# Designing a minibinder for RPABC3

How can a small protein grip a surface of strands and loops where oily, aromatic and charged side chains lie side by side? It must bury nonpolar groups while finding partners for the polar groups it takes out of water. The target here is RPABC3 from Blastocladiales, a subunit shared by RNA polymerases I, II and III.

Target sequence: MSRGDTYLFNDLFTIADVDKDGQRFDRVSRLTATSANYNADLILDFNNELYPLKAGDKVTLMLTTSLALNGNAATASVSDSWRDKLPSDPRDLSDEYDYVCHGKCYKMEDEGSSQVSVYISFGGLLLRLKAEFKDLAAFTKGENVYLLMRK

Starting binder, 77 residues: GELYISAKEFIEGIYGWMKVKGKRILWPAPQIIRTFNKEELRELLEKIRKMLEKEKDPEQRKIFEERIKLIEELLSQ

Here is the predicted structure of the unmutated complex.
């Protein structure tokens, strides 16, 4: 997408494993992946029934605080209610991606060696992104975050 | 670290949603709810009941009602 100034992280990920330790929940799988440009390590819970992914797949993944296409347009902020977004609303970034989640950054941990981990929950589906601090410096504990994926 | 979430952290993120191929789908996570102890379940139940009072979307209301029933069943065990 052409908006680079509002995203928290954006890169191409290569999936290493899906359900390496077995599937823990119906319709949900846990993947591991590594990013192309930042050597970031991802662990992600996702709906594998609705959006099938397998080892070896490549997926573009963006984490962002805003779905607005040109700054703070008509859909710039999401309230506490997901229902504020209606089908008749103006287009936003979610229309450019195949799999979109909204959730909250609930934890950040220092991993040592200039690395940190960011933890995000999308209604109970979890994400951990581990990378150099400089590449994850924009994340803030407690912020609302969108996950956007496409092949 | 191990990838997990406490009940308090989960409650703060309960407003999550998902959209797949243009269709918006409300995410329920019933299996994670089963991992909580009874004190955590009571806290979650109160939160979901308050959210249901303000929720106007029929599909999300149905999901919250289903989660309330699940929690009530777990508390009765």
């Amino acid at each position: 997408m052409s908006r680079g100034d509002t995203y928290l992280f954006n890169d191409l990920f290569t999936i290493a494993d899906v359900d390496k330790d077995g599937q823990r929940f119906d319709r949900v799988s846990r993947l591991t992946a590594t990013s192309a440009n930042y050597n970031a390590d991802l662990i992600l819970d996702f709906n594998n029934e609705l959006y099938p992914l397998k080892a070896g797949d490549k997926v573009t993944l963006m984490l962002t605080t805003s779905l607005a296409l040109n700054g703070n347009a008509a859909t710039a902020s999401v309230s506490d209610s997901w229902r504020d977004k209606l089908p008749s609303d103006p287009r936003d970034l979610s229309d450019e991606y195949d799999y979109v989640c909204h959730g909250k950054c609930y934890k950040m941990e220092d991993e040592g060696s200039s690395q940190v981990s960011v933890y995000i929950s999308f209604g109970g589906l979890l994400l951990r992104l581990k990378a150099e601090f400089k590449d994850l410096a924009a994340f803030t504990k407690g912020e609302n975050v969108y996950l956007l994926m496409r092949k | 670290g191990e990838l997990y979430i406490s009940a308090k952290e989960f409650i703060e993120g309960i407003y999550g949603w998902m959209k797949v191929k243009g269709k918006r789908i409300l995410w329920p996570a019933p299996q994670i709810i089963r991992t909580f102890n009874k004190e955590e379940l009571r806290e979650l139940l109160e939160k979901i009941r308050k959210m249901l009072e303000k929720e106007k979307d029929p599909e999300q209301r149905k999901i919250f009602e289903e989660r309330i029933k699940l929690i009530e069943e777990l508390l009765s065990q």

Every structure, and every gain or loss of binding, is computed rather than measured. Each variant is compared with the parent sequence, meaning the best design so far. Changes are always made in the binder, and the residues they contact belong to the target.

## Strand pairing and the flanking loops

Problem: In the binder, Gly1 hydrogen-bonds to target Arg128. Trp17 pairs backbones with target His102 and packs against it, Trp82, Val100 and Tyr146. What is the expected binding of G1M/W17L relative to the parent sequence?

Solution: Likely impaired, with no reliable binding pose. Leucine may fill the aromatic site less well than tryptophan, though the methionine could also be responsible.

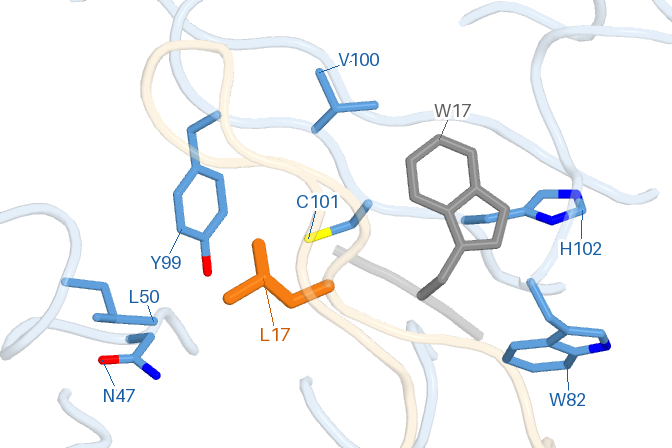
W17L near target Trp82, Val100 and His102, with the old side chain gray, the new one orange and target residues blue. Each close-up shows one of several predicted models, with close polar atoms joined by dashes; some don't hold up in repeat predictions, and the text doesn't count them.

Problem: Binder Leu3 rests on target Arg30, Ile43, Tyr119 and Leu126. Glu55 forms a salt bridge with target Arg83, and Gln60 touches Trp82. Is L3R/E55R/Q60R a predicted improvement or a regression?

Solution: A regression, and the model cannot place it confidently. Burying a charge at position 3 and facing Arg83 with another arginine are both plausible costs.

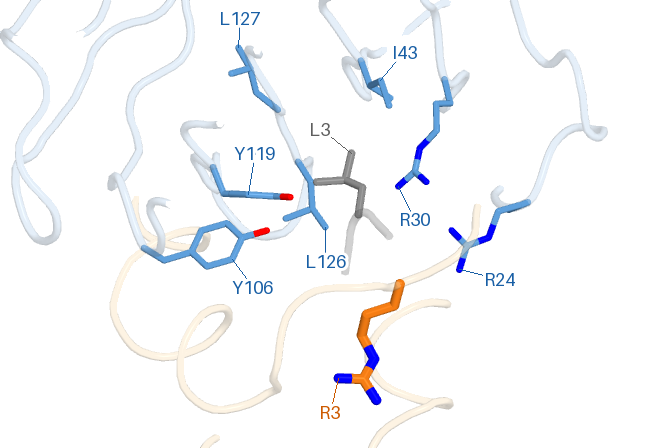
L3R overlaid on the parent's pose, near target Arg30, Ile43, Tyr119 and Leu126.

Problem: E55D shortens the binder's partner for target Arg83 while keeping its charge. Should it be expected to gain binding?

Solution: No, it is predicted to lose binding, and no dependable pose emerges. One methylene less may leave the carboxylate short of the arginine.

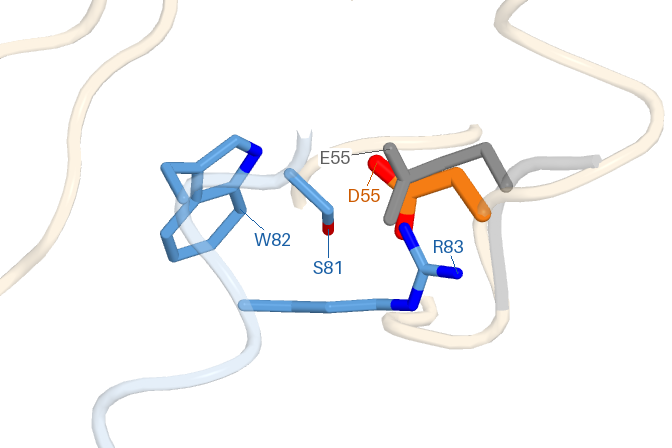
E55D overlaid on the parent's pose, beside target Trp82 and Arg83.

Problem: Binder Glu9 lies against target Tyr106, while Ala29 grazes Gly123 and Gly124. In which direction does E9K/A29F push predicted binding?

Solution: Downward, leaving the pose uncertain. A phenyl ring may crowd the glycine turn, but its effect cannot be separated from the charge reversal.

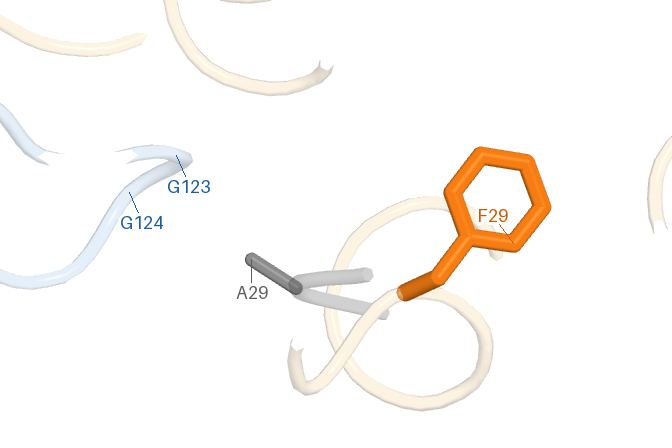
A29F beside target Gly123 and Gly124.

## The Trp82 loop, the strand edge and the Tyr106 patch

Problem: Binder Leu26, in a loop, packs against target Trp82. How is L26D expected to compare with the parent sequence?

Solution: Likely improved, so L26D is carried forward. Asp26 has no lasting target contact. Elsewhere, binder Ile25 meets target Leu50, and binder Glu12 trades its salt bridge with Lys104 for a backbone hydrogen bond. These contacts do not clearly explain the gain.

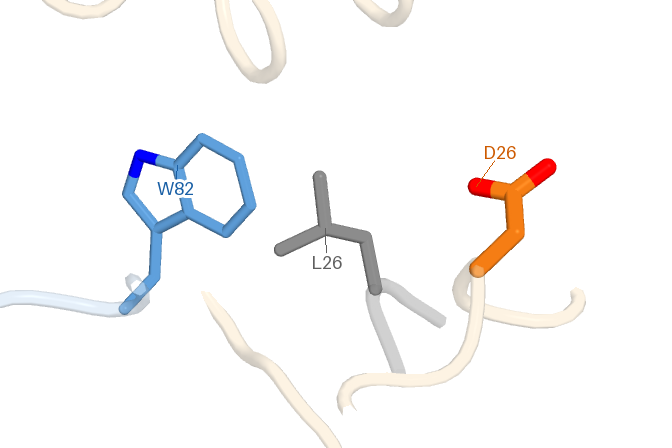
L26D beside target Trp82.

Problem: Binder Ile5 packs on target Tyr106 and Leu126, Lys19 pairs backbones with Val100, and Pro28 leans on Leu125. Does the model make I5L/K19Y/P28F an improvement or a regression?

Solution: A regression. Tyr19 adds packing on Val100, but Leu5 exchanges Leu126 for Ser121 and Phe28 only brushes Gly123. Binder Gly1, Leu3 and Glu12 lose backbone hydrogen bonds, which may outweigh the new packing.

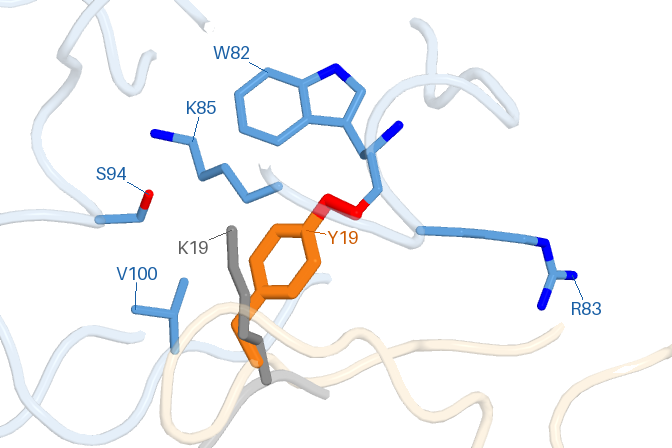
K19Y among target Trp82, Lys85, Ser94 and Val100.

Problem: Binder Ile5 covers target Tyr106 and Leu126, and Ile32, in the second helix, just reaches Phe25 and Gly124. Is I5L/I32F a predicted gain-of-binding variant?

Solution: No, it is expected to lose binding. With no trustworthy pose, there are no contacts to explain why.

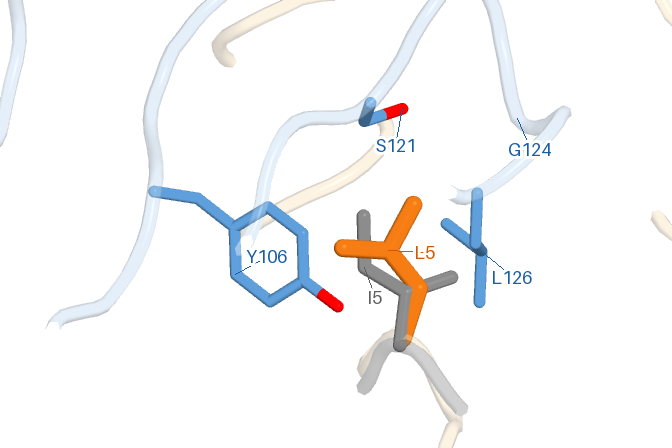
I5L near target Tyr106, Ser121 and Leu126.

Problem: On the binder's first strand, Lys19 pairs with target Val100, and Val20 packs on Leu50 and Tyr99. Ile32 has only glancing contacts. Which way does K19Y/V20I/I32F move computed binding?

Solution: Sharply upward, and all three changes join the parent sequence. Tyr19 packs on Lys85 and Val100, Ile20 keeps Leu50, and Phe32 reaches Leu126. The pose shifts, giving target Arg83 backbone hydrogen bonds with binder Arg24 and a salt bridge with binder Asp26. That network probably helps, but no single change can be credited.

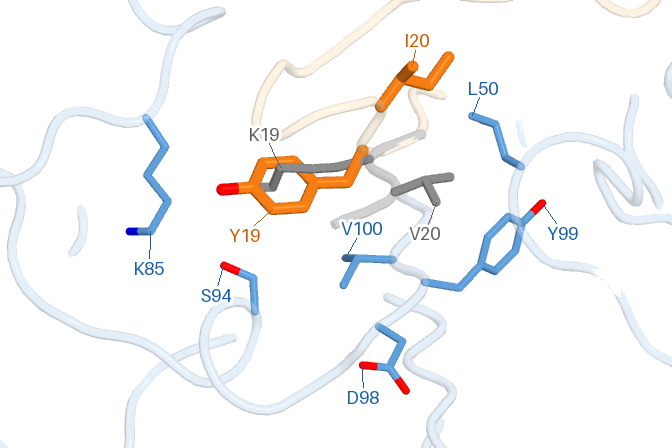
K19Y and V20I near target Leu50, Lys85, Tyr99 and Val100.

## Around Arg83 and the glycine turn

Problem: Binder Met18 packs on target Asn47, and Asp26 pairs with Arg83. Ala29 bonds to the backbone of Gly123 and nestles against Gly124 and Leu125. What binding outcome is expected for M18S/D26H/A29V?

Solution: Likely much impaired. Ser18 and Val29 make only faint contacts, and His26 holds none. The pose moves, and binder Arg24 loses its bonds to Arg83. Lost packing, lost charge and crowding at the turn could all contribute.

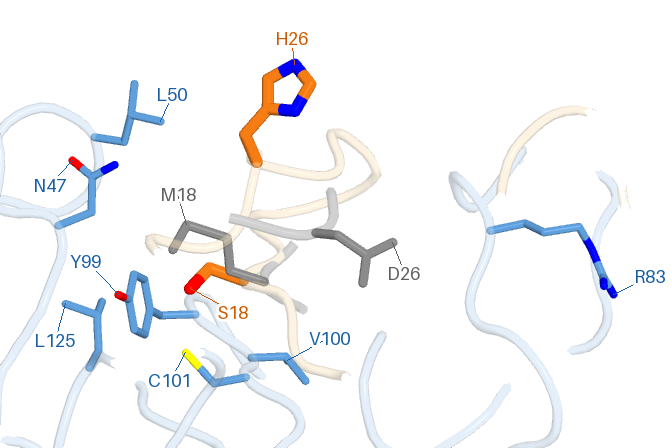
M18S and D26H, with target Asn47, Arg83, Cys101 and Leu125.

Problem: Binder Glu9 touches target Tyr106, and Arg34 lies on Phe25. Is E9W/R34H modelled as an improvement or a regression?

Solution: A large regression, without a credible pose. Offering aromatic rings to aromatic neighbours is evidently not enough here, and either change could be the cause.

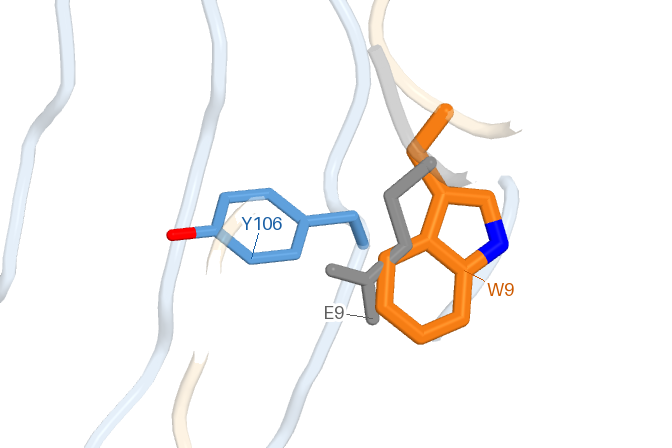
E9W overlaid on the parent's pose, beside target Tyr106.

Problem: D26L restores the binder's original leucine where Asp26 forms a salt bridge with target Arg83. Should a gain of binding be expected?

Solution: No, predicted binding falls steeply. Leu26 finds no stable partner, and Arg83 also loses its bonds with binder Arg24 and Glu55. This single change suggests that the aspartate supports the whole network.

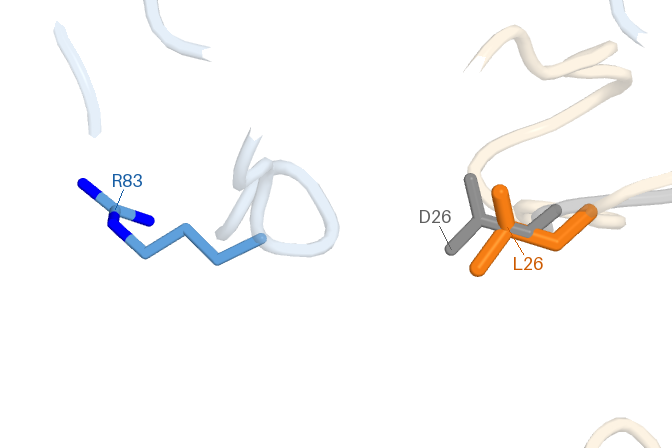
D26L beside target Arg83.

Problem: Binder Ile5 sits on target Tyr106 and Leu126, while Pro28 now skims Gly123. In which direction does I5L/P28F push predicted binding?

Solution: Upward, and both changes are kept. Leu5 and Phe28 touch the same partners as their predecessors. Binder Gly1 gains hydrogen bonds to target Glu109, Glu111 and Tyr119, perhaps offsetting some packing lost elsewhere. This pair fared worse when introduced together with K19Y, so its effect seems to depend on the surrounding sequence.

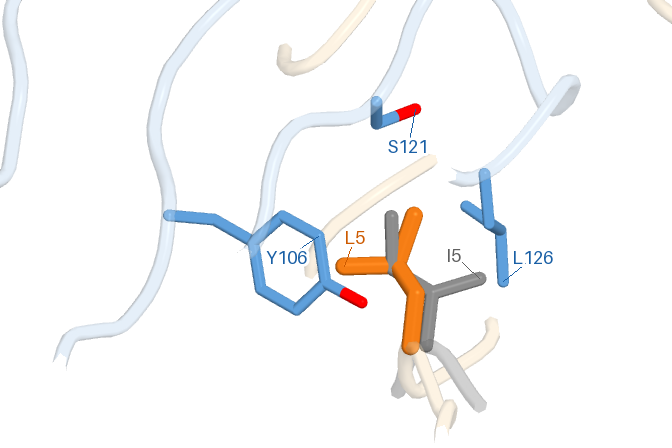
I5L beside target Tyr106, Ser121 and Leu126.

## The aromatic site and the binder's acidic loop

Problem: Binder Trp17 packs on target Trp82, His102 and Tyr146. Gln31 touches Val28 and hydrogen-bonds to the backbone of Gly124. What is the expected outcome of W17G/Q31E?

Solution: Binding is likely much impaired, and no convincing pose is found. Glycine would empty the aromatic site and loosen the strand, while glutamate lacks the amide that can donate a hydrogen bond. Either may matter.

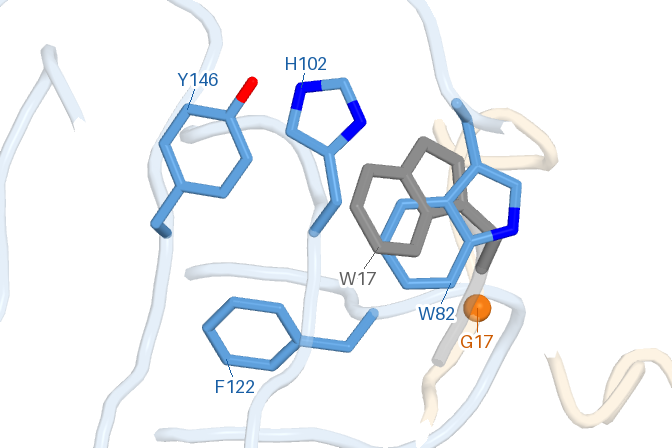
W17G among target Trp82, His102, Phe122 and Tyr146.

Problem: Binder Tyr15 grazes target Gly103 and Gly123, Glu55 pairs with Arg83, and Asp57 touches Arg83 near the like-charged Asp84. Is Y15H/E55D/D57V a predicted improvement or a regression?

Solution: A large regression. His15 remains peripheral, neither Asp55 nor Val57 holds the target, and binder Gly1 loses hydrogen bonds. Any relief of repulsion from Asp84 appears too small to compensate.

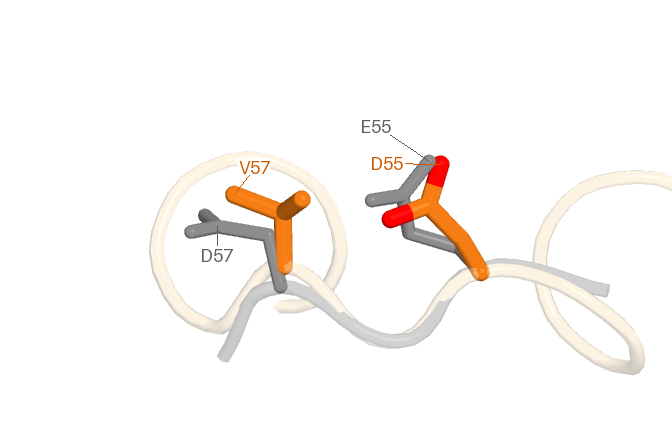
D57V and E55D, with the parent laid onto the new pose and no target residue near enough to draw.

Problem: Y15H/E55L changes the binder's lightly engaged Tyr15 and replaces Glu55, a partner of target Arg83, with a nonpolar residue. Is it expected to gain binding?

Solution: No, it is predicted to lose a great deal. His15 only brushes His102, and Leu55 makes no lasting contact, although binder Met18 and Ile20 gain packing on Tyr99. The missing salt bridge fits every other change at position 55, but Y15H may share the blame.

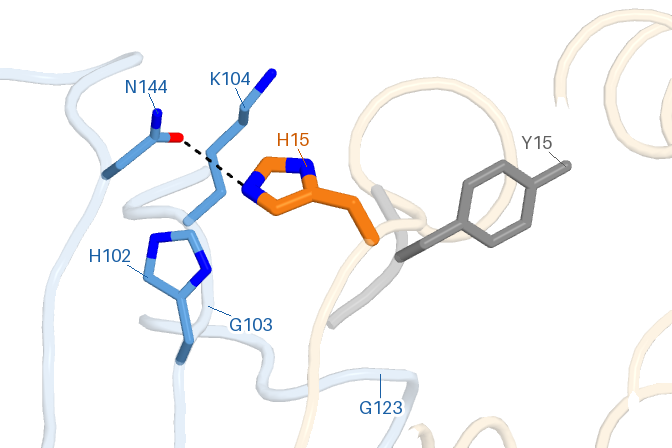
Y15H near target His102, Gly103, Lys104 and Gly123.

## The pocket beside Tyr119

Problem: Binder Leu3 fits among target Arg30, Ile43, Tyr119, Leu126, Leu127 and Arg128. Ile25 lightly touches Arg83, with which Asp26 forms a salt bridge. Where does L3F/I25L/D26E send computed binding?

Solution: Far downward. Phe3 keeps these neighbours except Leu127, Leu25 stays marginal, and Glu26 retains the bridge. Binder Gly1 loses its bonds to Glu109, Glu111 and Tyr119. The bulkier ring may displace the N-terminus, though the other changes cannot be excluded.

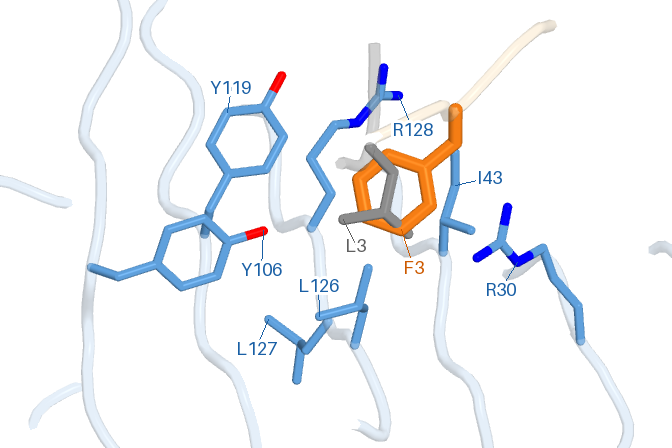
L3F among target Arg30, Ile43, Tyr119, Leu126, Leu127 and Arg128.

Problem: L3G removes the binder side chain that occupies this same pocket. How is it expected to bind relative to the parent sequence?

Solution: Likely far more weakly. Gly3 keeps no regular contact, the pose shifts, and binder Gly1 lets go of target Glu109, Glu111 and Tyr119. The leucine appears both to fill the pocket and to position the N-terminus.

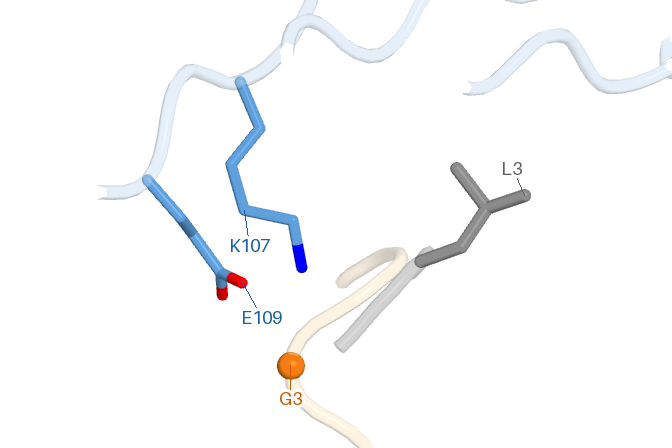
L3G near target Lys107 and Glu109, with the parent laid onto the new pose.

## What the target wants

The best design carries I5L/K19Y/V20I/L26D/P28F/I32F. It has a confidently modelled interface and is predicted to bind far better than the starting binder.

Final sequence: GELYLSAKEFIEGIYGWMYIKGKRIDWFAPQFIRTFNKEELRELLEKIRKMLEKEKDPEQRKIFEERIKLIEELLSQ

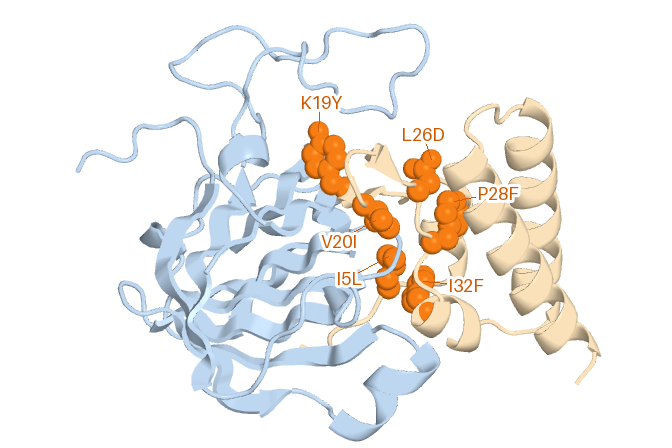
The final complex, with the target pale blue, the binder pale orange and side chains that differ from the start as orange spheres.

The predictions favor leucine at binder position 3, in the pocket around target Ile43, Tyr119 and Leu126, with Gly1 hydrogen-bonding nearby. They also favor a binder strand paired with target Val100 and His102, carrying a large aromatic at 17 and nonpolar packing from Met18 and Tyr19. A small Ala29 suits the target's glycine turn. The evidence for positions 1, 17, 18, 19 and 29 comes only from combined changes.

Around target Arg83, the predictions favor acids, with aspartate at binder position 26 and the longer glutamate at 55, backed by the backbone bonds of binder Arg24. The clearest things to avoid are emptying the Leu3 pocket, replacing Asp26 with leucine and shortening Glu55. Variants that add charge or bulk at 3, shrink 17 or enlarge 29 are also disfavored, although those changes never appear alone.